# Side-chain swaps in a nanobody against a helix-turn-helix protein

The target was a helix-turn-helix protein from *Roseibium alexandrii*.

Target sequence: MASSPQHKRDADYTKRKRQEAGRYVRRLRIENDLTQVKLAEAVGIKYYTFITQIESGKGRVPPEGLRDWAIALKVDPVEFAWNMLSFYDPETYDVLKIDRLSKKERVNATGRKEE

Starting nanobody, numbered sequentially along the chain: QVQLVESGGGLVQPGGSLRLSCAASGSDVEFRNMGWYRQAPGKQRELVAHIIPAGPTDYADSVKGRFTISRDNAKNTVYLQMNSLKPEDTAVYYCNENRGGGFFGEGLGGSRSSSWGQGTQVTVSS

All structures and binding effects described here were computed, not measured.

## Variant 1: F31W and F104I

Swapping F31W in CDR1 and F104I in CDR3 gave a predicted loss. In the starting binder, Phe31 lay against the target's Arg23, Tyr24 and Arg27, while Phe104 rested on its Arg100, Leu101 and Lys104. One swap enlarged a ring and the other removed one, but the variant could not be placed reliably on the target, so the cause stayed unclear.

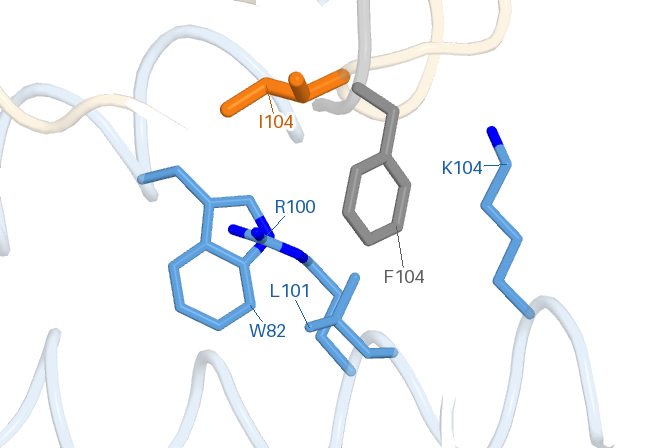
F104I, with the variant laid onto the earlier design's pose, showing the old side chain in gray, the new one in orange and target residues Trp82, Arg100, Leu101 and Lys104 in blue. Here and below, any dashes link polar atoms that lie close in one sampled model; the description keeps to bonds found in a majority of the models.

## Variant 2: F31W and P53Y

The predicted effect of pairing F31W with the CDR2 swap P53Y was negative. Binder Pro53 had nestled against target Tyr24 and Asn83, and the variant had no dependable binding geometry. Two bulkier side chains may have crowded the surface around Tyr24. The starting design remained the parent sequence.

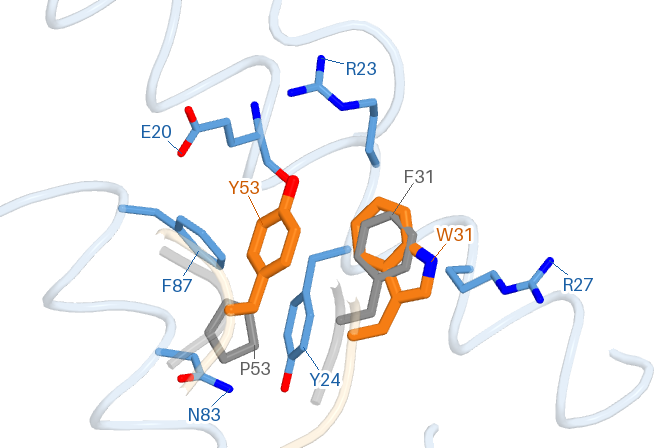
F31W and P53Y beside target Arg23, Tyr24, Arg27, Asn83 and Phe87.

## Variant 3: P56D and F104W

P56D in CDR2 and F104W in CDR3 produced a large predicted gain. Binder Pro56 had simply leaned on target Tyr93. Asp56 kept that contact and added a hydrogen bond to Tyr93 and a salt bridge to target Lys97. The binder shifted, and Trp104 held only target Leu101 out of the three residues Phe104 had covered.

A carboxylate suits a neighboring tyrosine and lysine, making Asp56 the more plausible contributor, although neither swap was tested alone. Both entered the parent sequence.

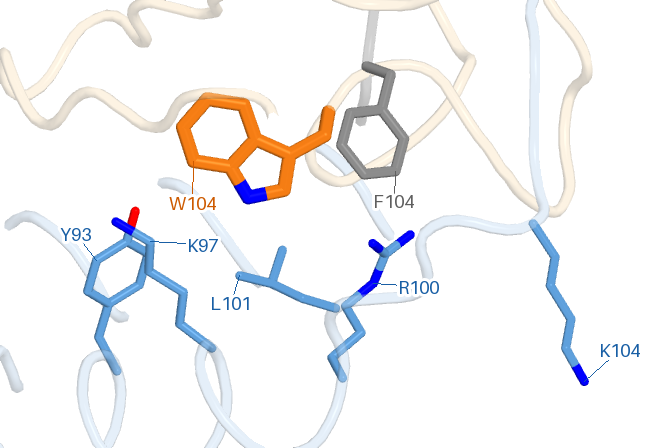
F104W with target Tyr93, Lys97, Arg100, Leu101 and Lys104.

## Variant 4: P53Y and F103L

Combining P53Y with F103L in CDR3 led to a large predicted loss. Binder Phe103 had sat among target Trp82, Tyr93, Lys97 and Arg100, whose rings and long side chains suit an aromatic partner. Leucine offers less surface, and tyrosine may again have been too big at binder position 53. With no trustworthy pose, neither idea could be checked.

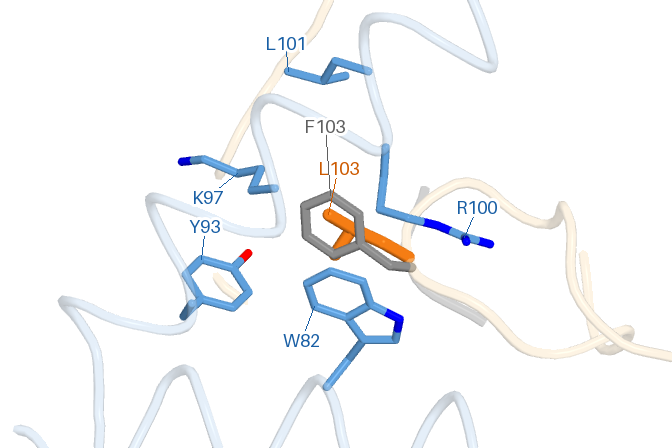
F103L amid target Trp82, Tyr93, Lys97, Arg100 and Leu101.

## Variant 5: E106R and L108M

The CDR3 swaps E106R and L108M left the prediction essentially unchanged. Binder Glu106 had only grazed target Arg100 and Val107, and binder Leu108 had no consistent partner. Neither replacement found one. As the binder moved, its Phe103 left target Trp82 and Tyr93 while its Trp104 picked up Tyr93, perhaps compensating. The swaps were not kept.

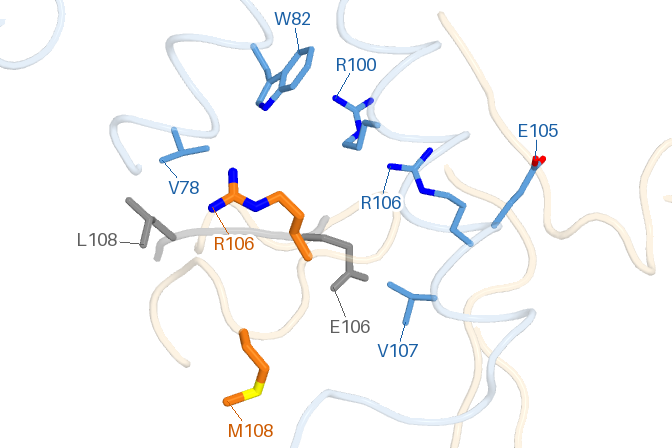
E106R and L108M with target Trp82, Arg100, Glu105, Arg106 and Val107.

## Variant 6: F31D and P53Y

For F31D with P53Y, the predicted effect was strongly negative. An aspartate might seem a good match for target Arg23 and Arg27, but it removed the ring that had covered them and Tyr24. As with the earlier variants carrying Tyr53, no reliable complex emerged, so the aspartate's own effect could not be read.

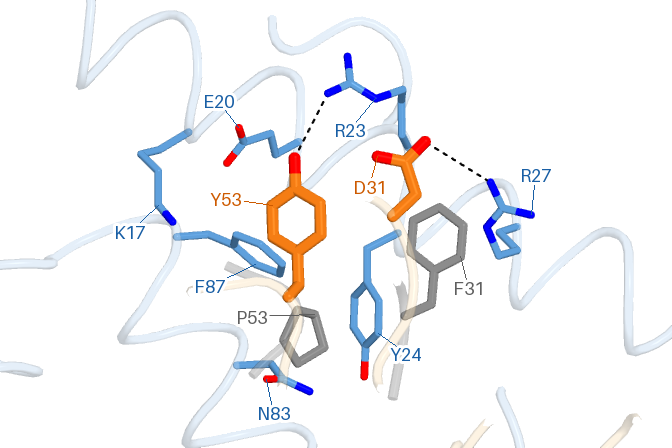
P53Y and F31D near target Glu20, Arg23, Tyr24, Arg27 and Asn83.

## Variant 7: E106S and L108F

E106S with L108F had a roughly neutral predicted effect. Neither the small serine nor the aromatic ring made a lasting contact. The pose shifted, with binder Phe103 giving up target Trp82 and Tyr93, and binder Trp104 reaching Trp82. Together with variant 5, this suggested that binder positions 106 and 108 contributed little here. The parent sequence stayed as it was.

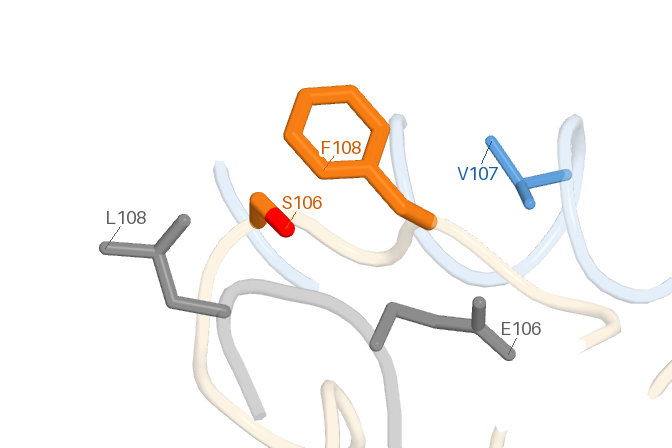
L108F and E106S with target Val107, the old binder laid onto the new pose.

## Variant 8: D58E and G100Q

D58E in CDR2 and G100Q in CDR3 brought a large predicted loss. Binder Glu58 kept the contact Asp58 had made with target Leu101 and added a salt bridge to target Lys97. Binder Gln100, like the glycine before it, only skimmed the area around target Asp76 and Glu79.

In the altered pose, binder Asn33 met target Glu79, and binder Trp104 took over target Trp82 and Tyr93 from Phe103. These contacts did not explain the loss, though the loop may have needed glycine's flexibility.

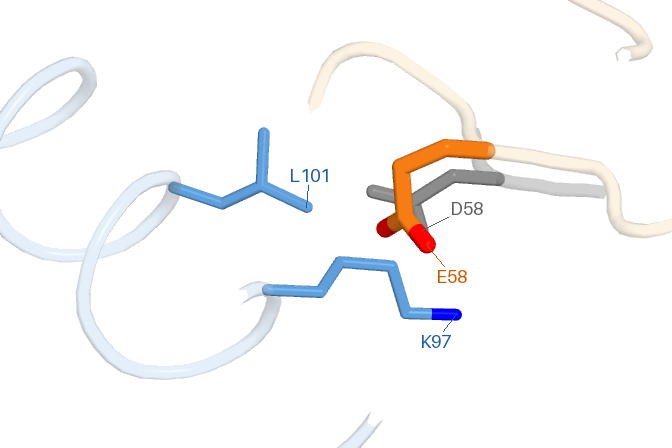
D58E next to target Lys97 and Leu101.

## Variant 9: R32Y and G101R

With R32Y in CDR1 and G101R in CDR3, the predicted effect was negative. In the parent sequence, Arg32 formed a salt bridge with target Glu79, whereas Tyr32 hydrogen-bonded to target Glu31. Binder Gly101 had brushed Glu79, and Arg101 only brushed it and target Asp76.

The repositioned binder gained a hydrogen bond from its Asn33 to Glu79 and a salt bridge from its Arg99 to Glu31. Its Trp104 reached target Trp82, while its Phe103 lost Trp82 and Tyr93. New polar contacts were evidently no guarantee of improvement.

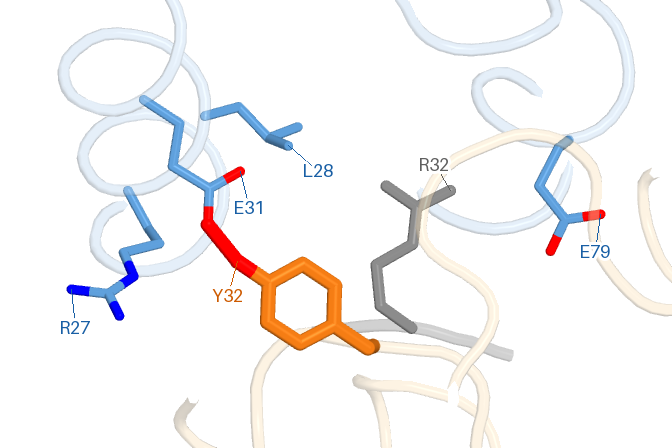
R32Y with target Arg27, Leu28, Glu31 and Glu79.

## Variant 10: F31L and D58N

F31L and D58N yielded a predicted gain. Binder Leu31 kept target Tyr24 and Arg27 but traded Arg23 for Leu28, a natural hydrophobic partner. Binder Asn58 only lightly touched target Lys97 and Leu101, where Asp58 had rested against Leu101.

The binder also resettled, so that its Glu30 formed a salt bridge with target Arg27 and its Ala54 met target Asn83 through packing and a backbone hydrogen bond. The benefit may have come from this overall fit. Both swaps were carried forward.

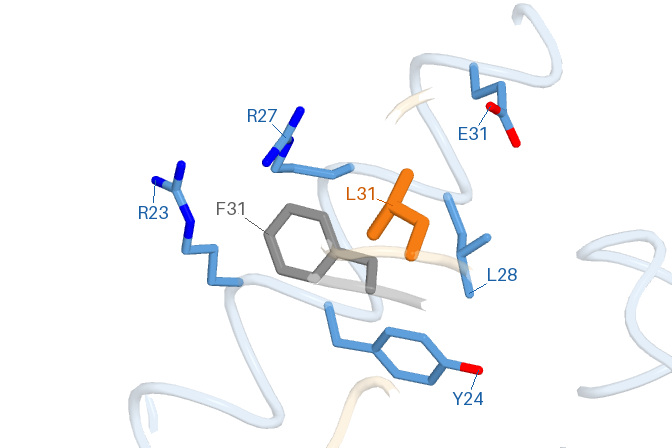
F31L against target Arg23, Tyr24, Arg27, Leu28 and Glu31.

## Variant 11: I52V and N98F

I52V in CDR2 plus N98F in CDR3 came out as a predicted loss. Binder Ile52 had pressed on target Tyr93, which the shorter valine scarcely reached. Binder Phe98, like Asn98, made only glancing contact with target Glu79. Binder Ala54 also lost its hold on target Asn83, so a looser CDR2 was a possible cause.

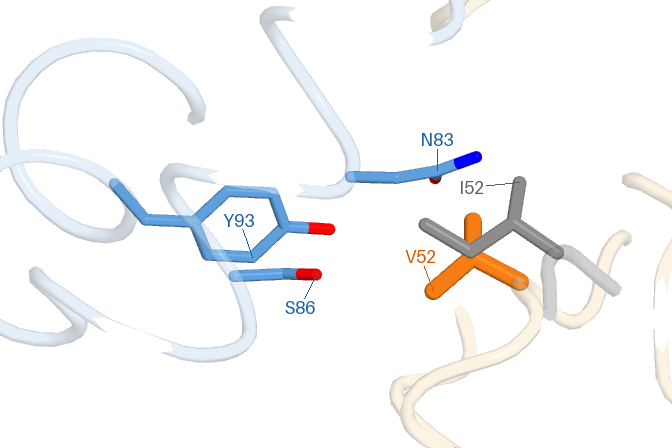
I52V near target Asn83, Ser86 and Tyr93.

## Variant 12: L31Y and G101H

Introducing L31Y and G101H resulted in a large predicted loss. Binder Tyr31 returned to the old phenylalanine pattern, contacting target Arg23, Tyr24 and Arg27 but not Leu28. Binder His101 gained a hydrogen bond to target Asp76 that glycine had lacked. However, the links from binder Glu30 to target Arg27 and from binder Ala54 to target Asn83 disappeared, suggesting that the fit reached in variant 10 had been undone.

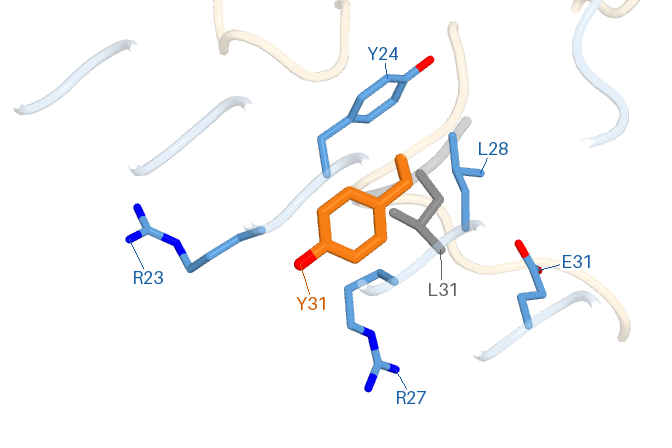
L31Y beside target Arg23, Tyr24, Arg27, Leu28 and Glu31.

## Variant 13: F103W and W104F

The predicted effect of exchanging two neighboring rings, F103W and W104F, was positive. Binder Trp103 retained the phenylalanine's contacts with target Trp82, Tyr93, Lys97 and Arg100, extended to Leu101 and hydrogen-bonded to Tyr93. Binder Trp104 had by now been resting on target Lys97, while Phe104 had no stable partner.

Tryptophan's broader ring and NH donor probably served better at position 103, though the swaps were not separated. Both joined the parent sequence.

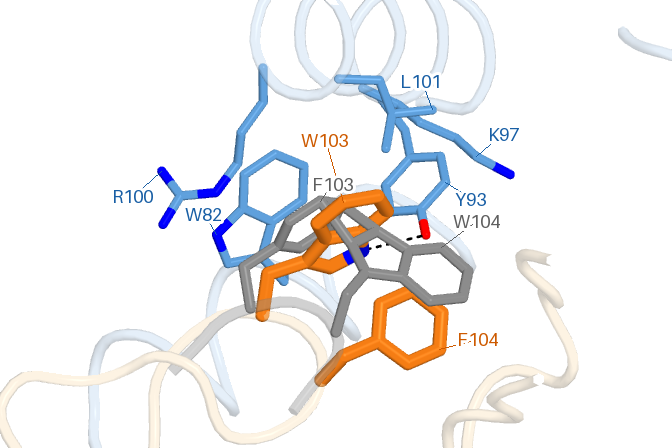
F103W and W104F with target Trp82, Tyr93, Lys97, Arg100 and Leu101.

## Variant 14: L31I and I52L

Two swaps between isomers, L31I and I52L, gave a predicted loss. Binder Ile31 still touched target Tyr24, Arg27 and Leu28, and binder Leu52 still touched target Tyr93. Binder Ala54, however, gained target Ser86 while losing its packing and hydrogen bond with Asn83. Different branching may have been enough to nudge CDR2.

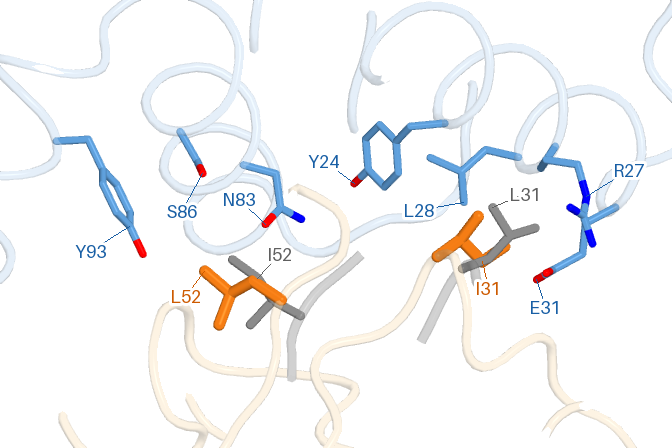
L31I and I52L with target Tyr24, Arg27, Leu28, Asn83, Ser86 and Tyr93.

## Variant 15: P53V and W103F

P53V together with W103F had a strongly negative predicted effect. Binder Val53 kept proline's contacts with target Tyr24 and Asn83, but the adjacent Ala54 lost its backbone hydrogen bonds to target Lys17 and Asn83, along with its packing against Asn83. Proline's rigid ring may have held that backbone in position.

Binder Phe103 also lacked tryptophan's hydrogen bond to target Tyr93 and its contact with target Leu101, which binder Phe104 picked up. Either swap could have contributed, and neither was kept.

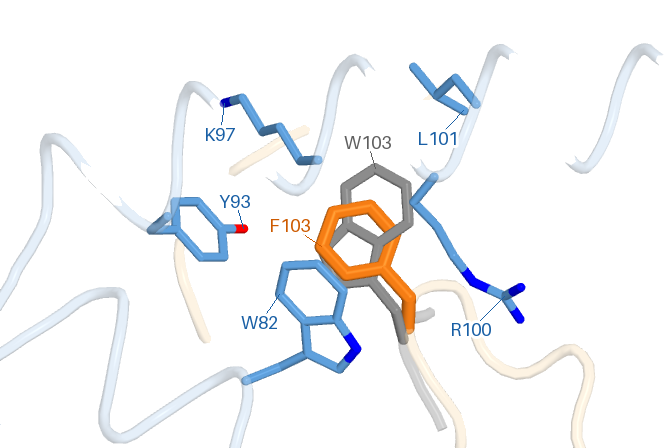
W103F among target Trp82, Tyr93, Lys97, Arg100 and Leu101.

## The final design

Variant 13 was the best overall, with a confidently modelled interface and a large predicted gain over the start. It carried F31L, P56D, D58N and F103W, with position 104 back at its original phenylalanine.

Final sequence: QVQLVESGGGLVQPGGSLRLSCAASGSDVELRNMGWYRQAPGKQRELVAHIIPAGDTNYADSVKGRFTISRDNAKNTVYLQMNSLKPEDTAVYYCNENRGGGWFGEGLGGSRSSSWGQGTQVTVSS

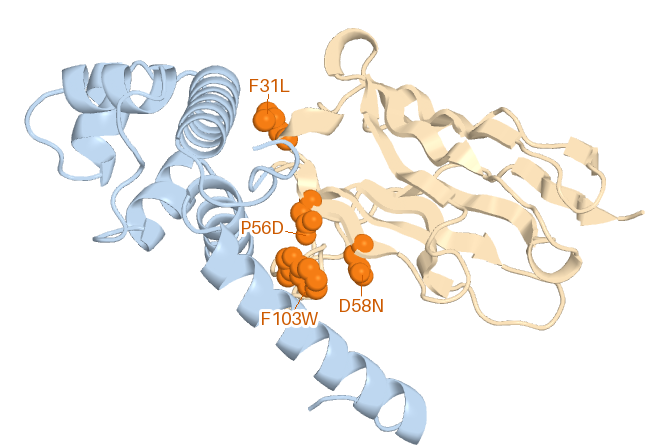
The whole final complex, with the target in pale blue, the binder in pale orange and the side chains that differ from the start as orange spheres.

## What this target wants from a binder

Because swaps always came in pairs, these preferences are inferences. Around target Tyr93 and Lys97, the predictions favored hydrophobic packing combined with polar bonds. The binder supplied this through tryptophan at 103, aspartate at 56, isoleucine at 52 and a backbone hydrogen bond from Thr57.

Against target Tyr24 and Leu28, they favored leucine at binder position 31, flanked by complementary charges. Binder Asp28 and Glu30 paired with target Arg27, Glu30 also with Arg23, and binder Arg32 with target Glu31. They also favored keeping binder Pro53, with the Ala54 backbone bonded to target Lys17 and Asn83.

Binder positions 106 and 108 tolerated varied side chains. The predictions argued against variants that replaced Pro53, reshaped Ile52, shrank residue 103, put tryptophan, tyrosine, aspartate or isoleucine at 31, or added bulk at Gly100 or Gly101, even when a new salt bridge or hydrogen bond appeared.